A surface rich in tyrosines and bordered by charged residues poses two chemical problems for an antibody: covering broad aromatic rings, and finding partners for the polar groups among them. The site considered here is such a largely helical surface on an excisionase family DNA binding domain-containing protein from Bacillota. All structures and outcomes are computed, so every statement about binding is a prediction from a modelled interface.

Target sequence: MSVPYINYKQLEEFYTIKGTCELFEMSKSELKAACEKYNVQPRQNEIGVYGFVKYDICRLHNLLYYEGRNHDSDVREEDPWA

Starting antibody Fv: VH: EVQLVESGGGLVQPGGSLRLSCAASEIDISKFVMRWVRQAPGKGLEWVSDILPSGTIDYADSVKGRFSISRDNSKNTMYLQMSDLRAEDTAVYYCARVKIDAYTRKDVWGQGTTVTVSS VL: DIQMTQSPASLSASVGDRVTISCQASQDIVPFLNWYQHKPGRAPKLLIFDASNLQTGVPSRFSGSGSGTHFTLTISSLQPEDIATYYCLQILFTHPTFGGGTKVEIK

Predicted structure:
């Protein structure tokens, strides 16, 4: 499995960047790359800590699950400029 | 253009086996979610199985243990091996390439192949 | 498994009418819901992805809304070519599930 199972019903409302890395079992650099790929920006909570709300977590996880982390570079079917 | 062509449907007796094929052109099927969906006569669409770019495979509960999805990347073809077929498996079977990413959402569907399970 | 309850099962409307179809999920599926149009003898056609995004080439009279557990597909002005059965599909990871379908007819 490219990403771990996550029970969306049991998610908290906010996760720090570190908490998200632990949840997805990925490095900070991998998480940053996924965020850039899927256009998800970290938010700040009430005390100014950066992280992700439940919506962001679910969206990132669902996209990572379906695309797989090691297959995201091939776009030839959309634009065969080679 | 991207095309999917199903084949292998037919008439089979209960308890029998059948292998469906989904041959693809102009795409590398290993890079996309590939999906089987069926429609029994007079019924709605029912998801059957996915194979993901990661190689992860998932099945509907109604077919788990009896159906097996696979792909042969050298032939750019996806398969659905159906075993222990039952009357309720009678349906038109569609294959689809599903693109799920942040930038595009495009489905490509085949025209369907009919499986009839009857004594 | 996530259960998708779609309503109504069928409807009849006049050309030009506003038509609304709803889909209810048994758990929060965020925006991970697609809408499909299916005409007899043809492959299903994706209309709306991720609850509200119109697929390229789909007429602008189609729109989608909702999040969480309640979603709607709206046809702002029904046309004769819109006769079809419409399905929602949840695409949360594992076990995608179709709704039961809504058959749309012209009266």
């Amino acid at each position: 499995m490219s990403v771990p199972y996550i029970n969306y019903k049991q998610l908290e409302e906010f996760y720090t960047i570190k908490g998200t890395c632990e949840l997805f079992e990925m490095s900070k650099s991998e998480l940053k790359a996924a965020c850039e790929k899927y256009n998800v920006q970290p938010r700040q909570n009430e005390i100014g800590v950066y992280g992700f709300v439940k919506y962001d977590i679910c969206r990132l996880h669902n996209l990572l699950y379906y695309e797989g982390r090691n297959h995201d570079s091939d776009v030839r079917e959309e634009d065969p400029w080679a | 253009e991207v095309q999917l062509v199903e084949s292998g449907g037919g008439l089979v007796q209960p308890g029998g086996s059948l292998r469906l094929s989904c041959a693809a052109s102009e795409i590398d099927i290993s890079k996309f979610v590939m999906r089987w969906v069926r429609q029994a006569p007079g019924k709605g669409l029912e998801w059957v199985s996915d194979i993901l770019p990661s190689g992860t495979i998932d099945y509907a509960d109604s077919v788990k243990g009896r159906f097996s999805i696979s792909r042969d990347n050298s032939k750019n073809t996806m398969y659905l091996q159906m075993s222990d077929l039952r009357a309720e498996d009678t349906a038109v079977y569609y294959c689809a390439r599903v693109k799920i990413d942040a930038y595009t959402r495009k489905d490509v569907w085949g025209q369907g192949t009919t499986v009839t399970v009857s004594s | 498994d996530i259960q998708m309850t779609q309503s109504p099962a069928s409807l009849s409307a006049s050309v030009g009418d506003r038509v609304t179809i709803s889909c209810q999920a048994s758990q929060d599926i965020v925006p991970f819901l697609n809408w499909y149009q299916h005409k007899p003898g043809r492959a299903p056609k994706l209309l709306i992805f991720d609850a509200s995004n119109l697929q390229t080439g789909v007429p602008s009279r189609f729109s989608g809304s909702g999040s969480g557990t309640h979603f709607t597909l709206t046809i702002s002005s029904l046309q004769p070519e819109d006769i079809a059965t419409y399905y929602c599909l949840q695409i949360l990871f594992t076990h995608p599930t179709f709704g039961g379908g809504t058959k749309v007819e012209i009266k």

Numbering is sequential along each chain. Initially, light-chain CDR-L1 lies against target Tyr55, Cys58, Arg59 and Asn62, while CDR-L3 reaches target Tyr5, Tyr8, His61 and Tyr65. The heavy chain meets target Tyr65 and Tyr66, the Lys37–Tyr38 region and the acidic tail. Each variant is compared with the parent, the best design so far.

The pair heavy-chain P53A/light-chain T94P is expected to enhance affinity. In CDR-H2, Ala53 only grazes target Tyr66 and Glu67, as the proline did. In CDR-L3, Pro94 rests against target Tyr65, which the threonine scarcely reached. The pose shifts, adding heavy-chain contacts with target Tyr38, Glu67 and Asp72. Proline stacking on an aromatic ring may help, but neither substitution can be credited alone. Both are carried forward.

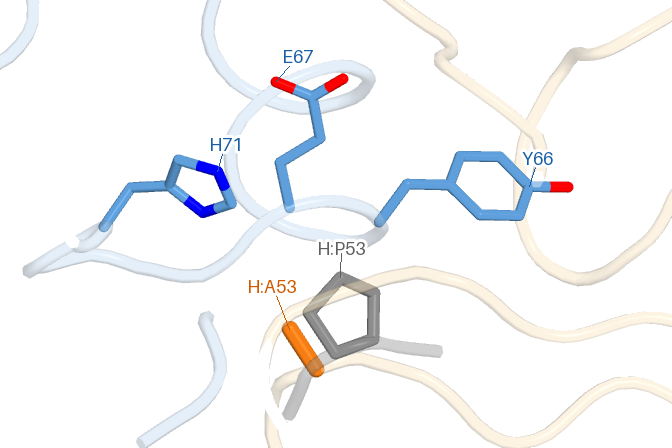
Heavy-chain P53A is shown near target Tyr66, Glu67 and His71, with the old side chain gray, the new one orange and target residues blue, as in all close-ups. These views use one predicted model apiece and draw its polar contacts as dashes; the text counts only contacts that most of the models share.

Light-chain L92F scores far below the parent. Leu92 lies against target Tyr8 and makes a backbone hydrogen bond to target Tyr66. With phenylalanine, no reliable pose emerges, suggesting that the space cannot accommodate a rigid ring.

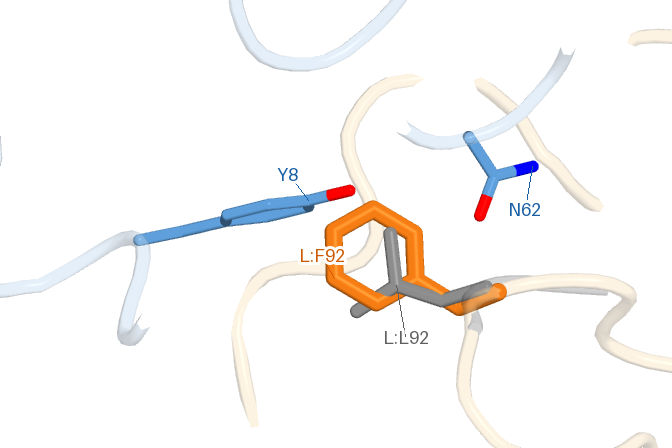
Light-chain L92F is shown with target Tyr8 and Asn62.

In CDR-H3, heavy-chain R97Y/D101Y is expected to reduce affinity. Arg97 formed a salt bridge with target Glu77, whereas Tyr97 finds no stable partner. Tyr101 contacts target Lys37 and Asp74, giving up the aspartate's contact with target Tyr38 and its backbone hydrogen bond to Glu67. Either loss could contribute, and the parent is retained.

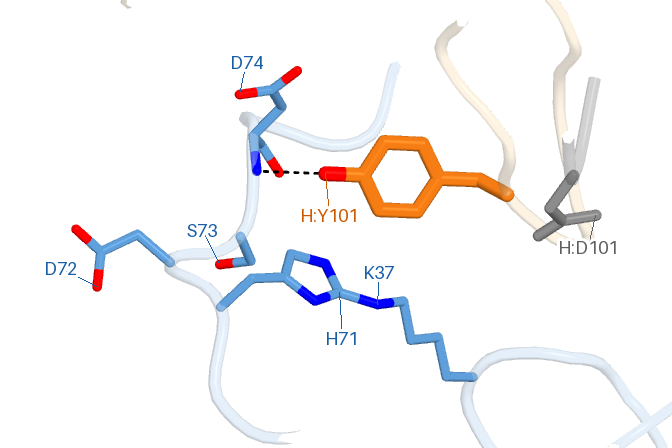
Heavy-chain D101Y is shown with target Lys37, His71, Asp72, Ser73 and Asp74, the old binder superposed on the new pose.

Heavy-chain K31R, in CDR-H1, also scores below the parent. Lys31 pairs with target Asp72 and Asp74, but arginine makes only a backbone hydrogen bond to target His71. The bond from heavy-chain Asp101 to target Glu67 disappears too. Conserving charge apparently does not conserve the geometry of these salt bridges.

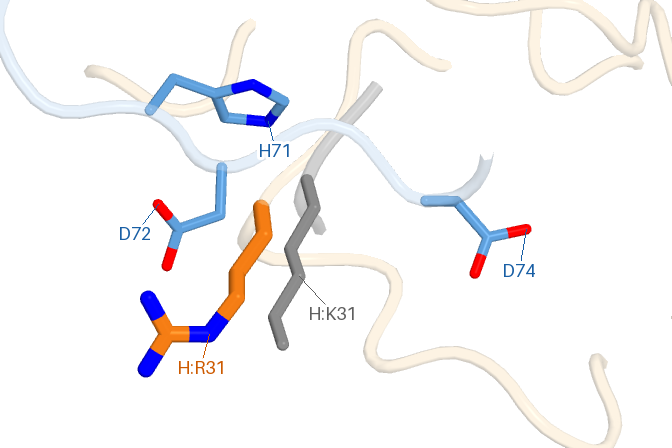
Heavy-chain K31R is shown with target His71, Asp72 and Asp74.

For heavy-chain I100R, a large reduction in affinity is expected. Ile100 sits against target Leu63, Tyr66 and Glu67, and the arginine variant yields no credible pose. Despite the nearby glutamate, this position probably needs a nonpolar side chain.

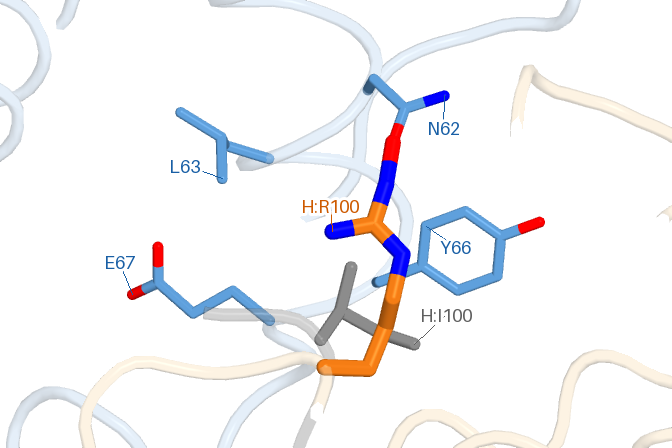
Heavy-chain I100R is shown with target Asn62, Leu63, Tyr66 and Glu67.

Combining heavy-chain T104G/light-chain V30I gives a variant that scores below the parent. Glycine removes a marginal contact with target Glu78, while Ile30 keeps target Tyr55 and Cys58 and adds Tyr8. Other contacts form, including a salt bridge from light-chain Asp50 to target Arg59, but heavy-chain Ile100 leaves target Tyr66 and heavy-chain Lys31 loses target Asp72. These mixed changes do not identify a cause.

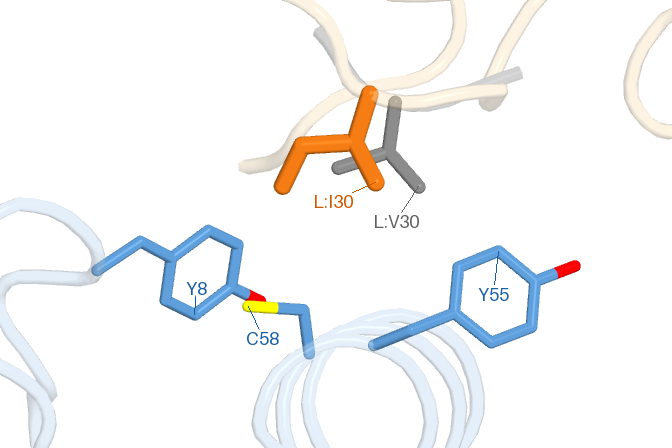
Light-chain V30I is shown with target Tyr8, Tyr55 and Cys58.

Heavy-chain V33G/A53E is expected to reduce affinity. Glycine abolishes the contact between Val33 and target Tyr66, while Glu53 gains a hydrogen bond to target Asn70. Light-chain Pro94 trades its packing on target Tyr65 for a backbone hydrogen bond. The new polar contacts may compensate poorly for uncovering the two rings.

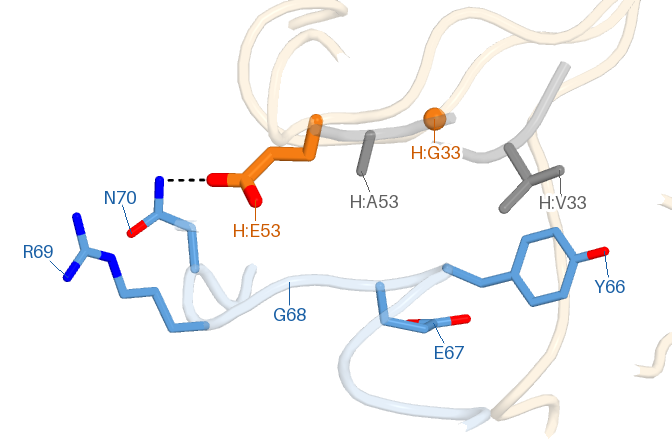
Heavy-chain V33G/A53E is shown with target Tyr66, Glu67, Gly68, Arg69 and Asn70.

The double substitution heavy-chain L52K/light-chain L92P scores far below the parent. Leu52 covered target Tyr65 and Tyr66, and Leu92 met target Tyr8; without them, the complex cannot be modelled with confidence. Lysine brings charge to an aromatic patch and proline constrains the backbone, so either could be responsible.

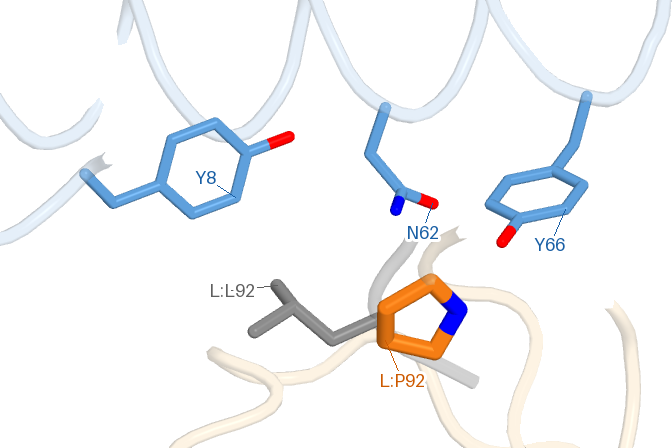
Light-chain L92P is shown with target Tyr8, Asn62 and Tyr66.

Alone, heavy-chain L52D is expected to reduce affinity sharply. A short carboxylate replaces the leucine over target Tyr65 and Tyr66, and again no dependable pose results. Together with the lysine variant, this suggests that the position needs hydrophobic bulk.

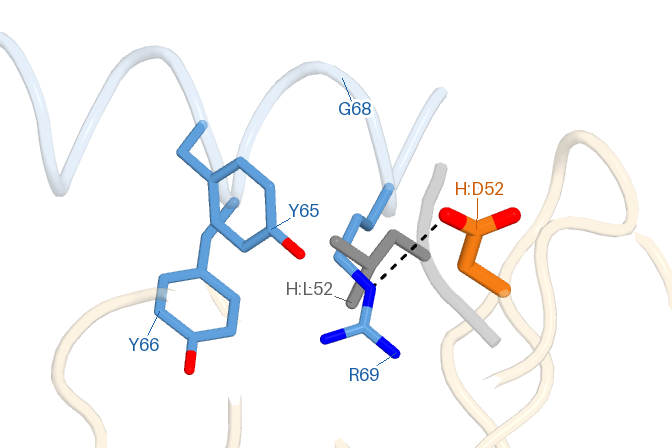
Heavy-chain L52D is shown with target Tyr65, Tyr66, Gly68 and Arg69.

Light-chain I91L scores below the parent. Both isomers make the same backbone hydrogen bond to target Asn62, although heavy-chain Asp101 loses its bond to target Glu67. The local contacts do not explain the result.

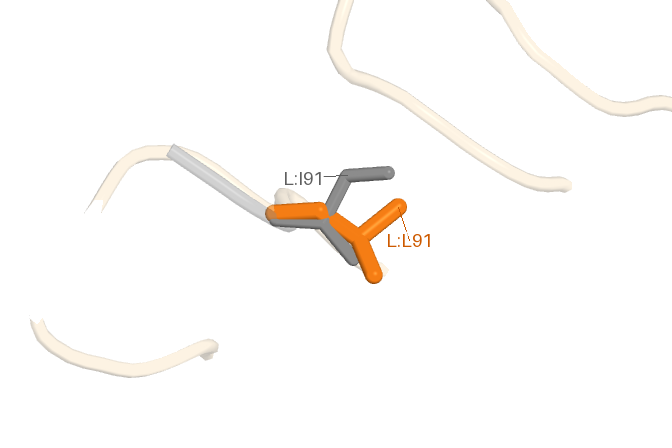
Light-chain I91L is shown, with no target residue near enough to be drawn.

With heavy-chain I100M/A102Y, affinity is expected to be enhanced. Met100 preserves the contacts with target Leu63, Tyr66 and Glu67. Whereas Ala102 had no consistent partner, Tyr102 lies against target Tyr38 and Asn39 and forms a backbone-to-backbone hydrogen bond with Lys37. Heavy-chain Asp101 leaves target Tyr38 and forms a salt bridge with target Lys37, and heavy-chain Tyr103 bonds to target Asn39. This broader CDR-H3 footprint plausibly outweighs heavy-chain Lys31 losing target Asp72, though the two substitutions are not tested separately. The variant becomes the parent.

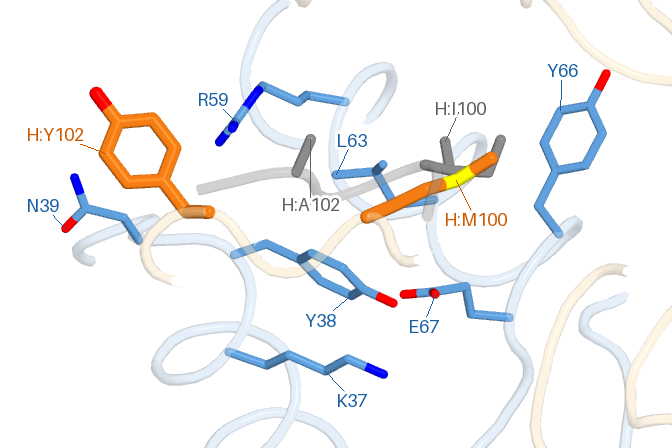
Heavy-chain I100M/A102Y is shown with target Lys37, Tyr38, Asn39, Arg59, Leu63, Tyr66 and Glu67, the old binder superposed on the new pose.

Light-chain F32V scores below this parent. Phe32 spans target Cys58, Arg59 and Asn62, whereas valine reaches only target Leu63. Neighbouring light-chain Val30 and Pro31 also lose target Tyr55, suggesting that the ring helps seat CDR-L1 on the helix.

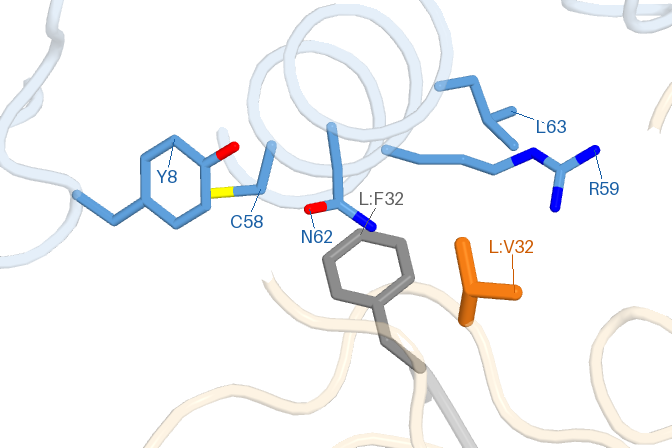
Light-chain F32V is shown with target Tyr8, Cys58, Arg59, Asn62 and Leu63.

Light-chain F93S is expected to reduce affinity. Phe93 nestles among target Tyr5, Tyr8, His61 and Tyr65. Serine keeps the backbone bond to target Asn62, hydrogen-bonds to Tyr8 and touches Tyr65 and Tyr66, but the pose moves and heavy-chain Met100 loses target Leu63 and Glu67. A small hydroxyl seems a poor replacement for a ring in this aromatic cluster.

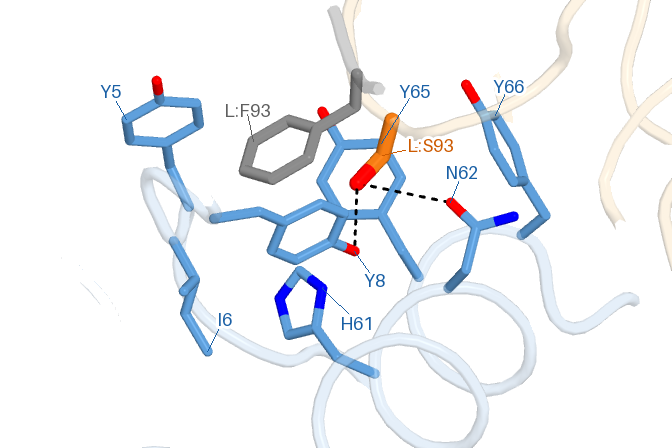
Light-chain F93S is shown with target Tyr5, Ile6, Tyr8, His61, Asn62, Tyr65 and Tyr66.

Light-chain P94Y/P96V scores far below the parent. Tyr94 keeps target Tyr65 and adds Tyr5, while Val96, like the proline, only brushes target Tyr66. The contacts do not account for the decline; removing two prolines may loosen CDR-L3.

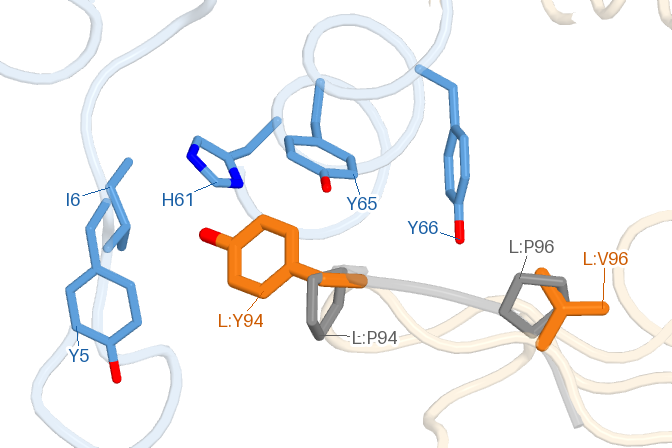
Light-chain P94Y/P96V is shown with target Tyr5, Ile6, His61, Tyr65 and Tyr66.

Light-chain I91F is expected to enhance affinity. Phe91 retains the backbone hydrogen bond to target Asn62, adds one to target Tyr66 as light-chain Leu92 loses its own, and packs against that tyrosine. The ring probably reaches surface that neither isoleucine nor leucine covers in the corresponding parents and variant. The substitution is kept.

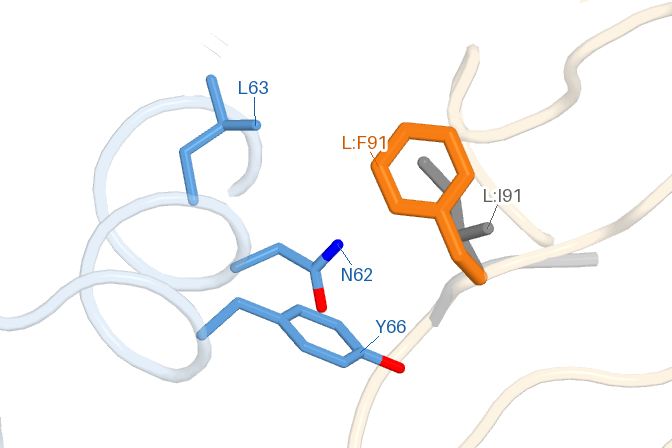
Light-chain I91F is shown with target Asn62, Leu63 and Tyr66.

This variant, carrying heavy-chain P53A/I100M/A102Y and light-chain I91F/T94P, is the best overall. It scores far above the starting design, and its interface is predicted with confidence.

Final sequence: VH: EVQLVESGGGLVQPGGSLRLSCAASEIDISKFVMRWVRQAPGKGLEWVSDILASGTIDYADSVKGRFSISRDNSKNTMYLQMSDLRAEDTAVYYCARVKMDYYTRKDVWGQGTTVTVSS VL: DIQMTQSPASLSASVGDRVTISCQASQDIVPFLNWYQHKPGRAPKLLIFDASNLQTGVPSRFSGSGSGTHFTLTISSLQPEDIATYYCLQFLFPHPTFGGGTKVEIK

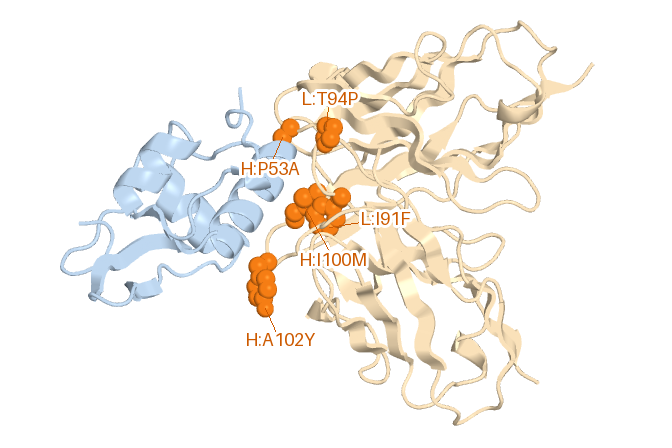
The final complex is shown with the target pale blue, the binder pale orange and side chains that differ from the start as orange spheres.

The predictions favor nonpolar cover for target Tyr65 and Tyr66, supplied by heavy-chain Val33, Leu52 and Met100 and light-chain Phe91 and Pro94. They favor aromatic rings at light-chain 93, within the target's Tyr5–Tyr8–His61–Tyr65 cluster, and at light-chain 32, across the helix bearing target Arg59, with leucine at light-chain 92 beside target Tyr8. Backbone hydrogen bonds engage target Asn62, Tyr66 and Glu67, while heavy-chain Asp101, Tyr102 and Tyr103 suit the target's Lys37–Asn39 edge. The changes to avoid, on these predictions, are charge at heavy-chain 52 or 100, small side chains at light-chain 32 or 93, phenylalanine at light-chain 92, and replacing the prolines at light-chain 94 and 96 together.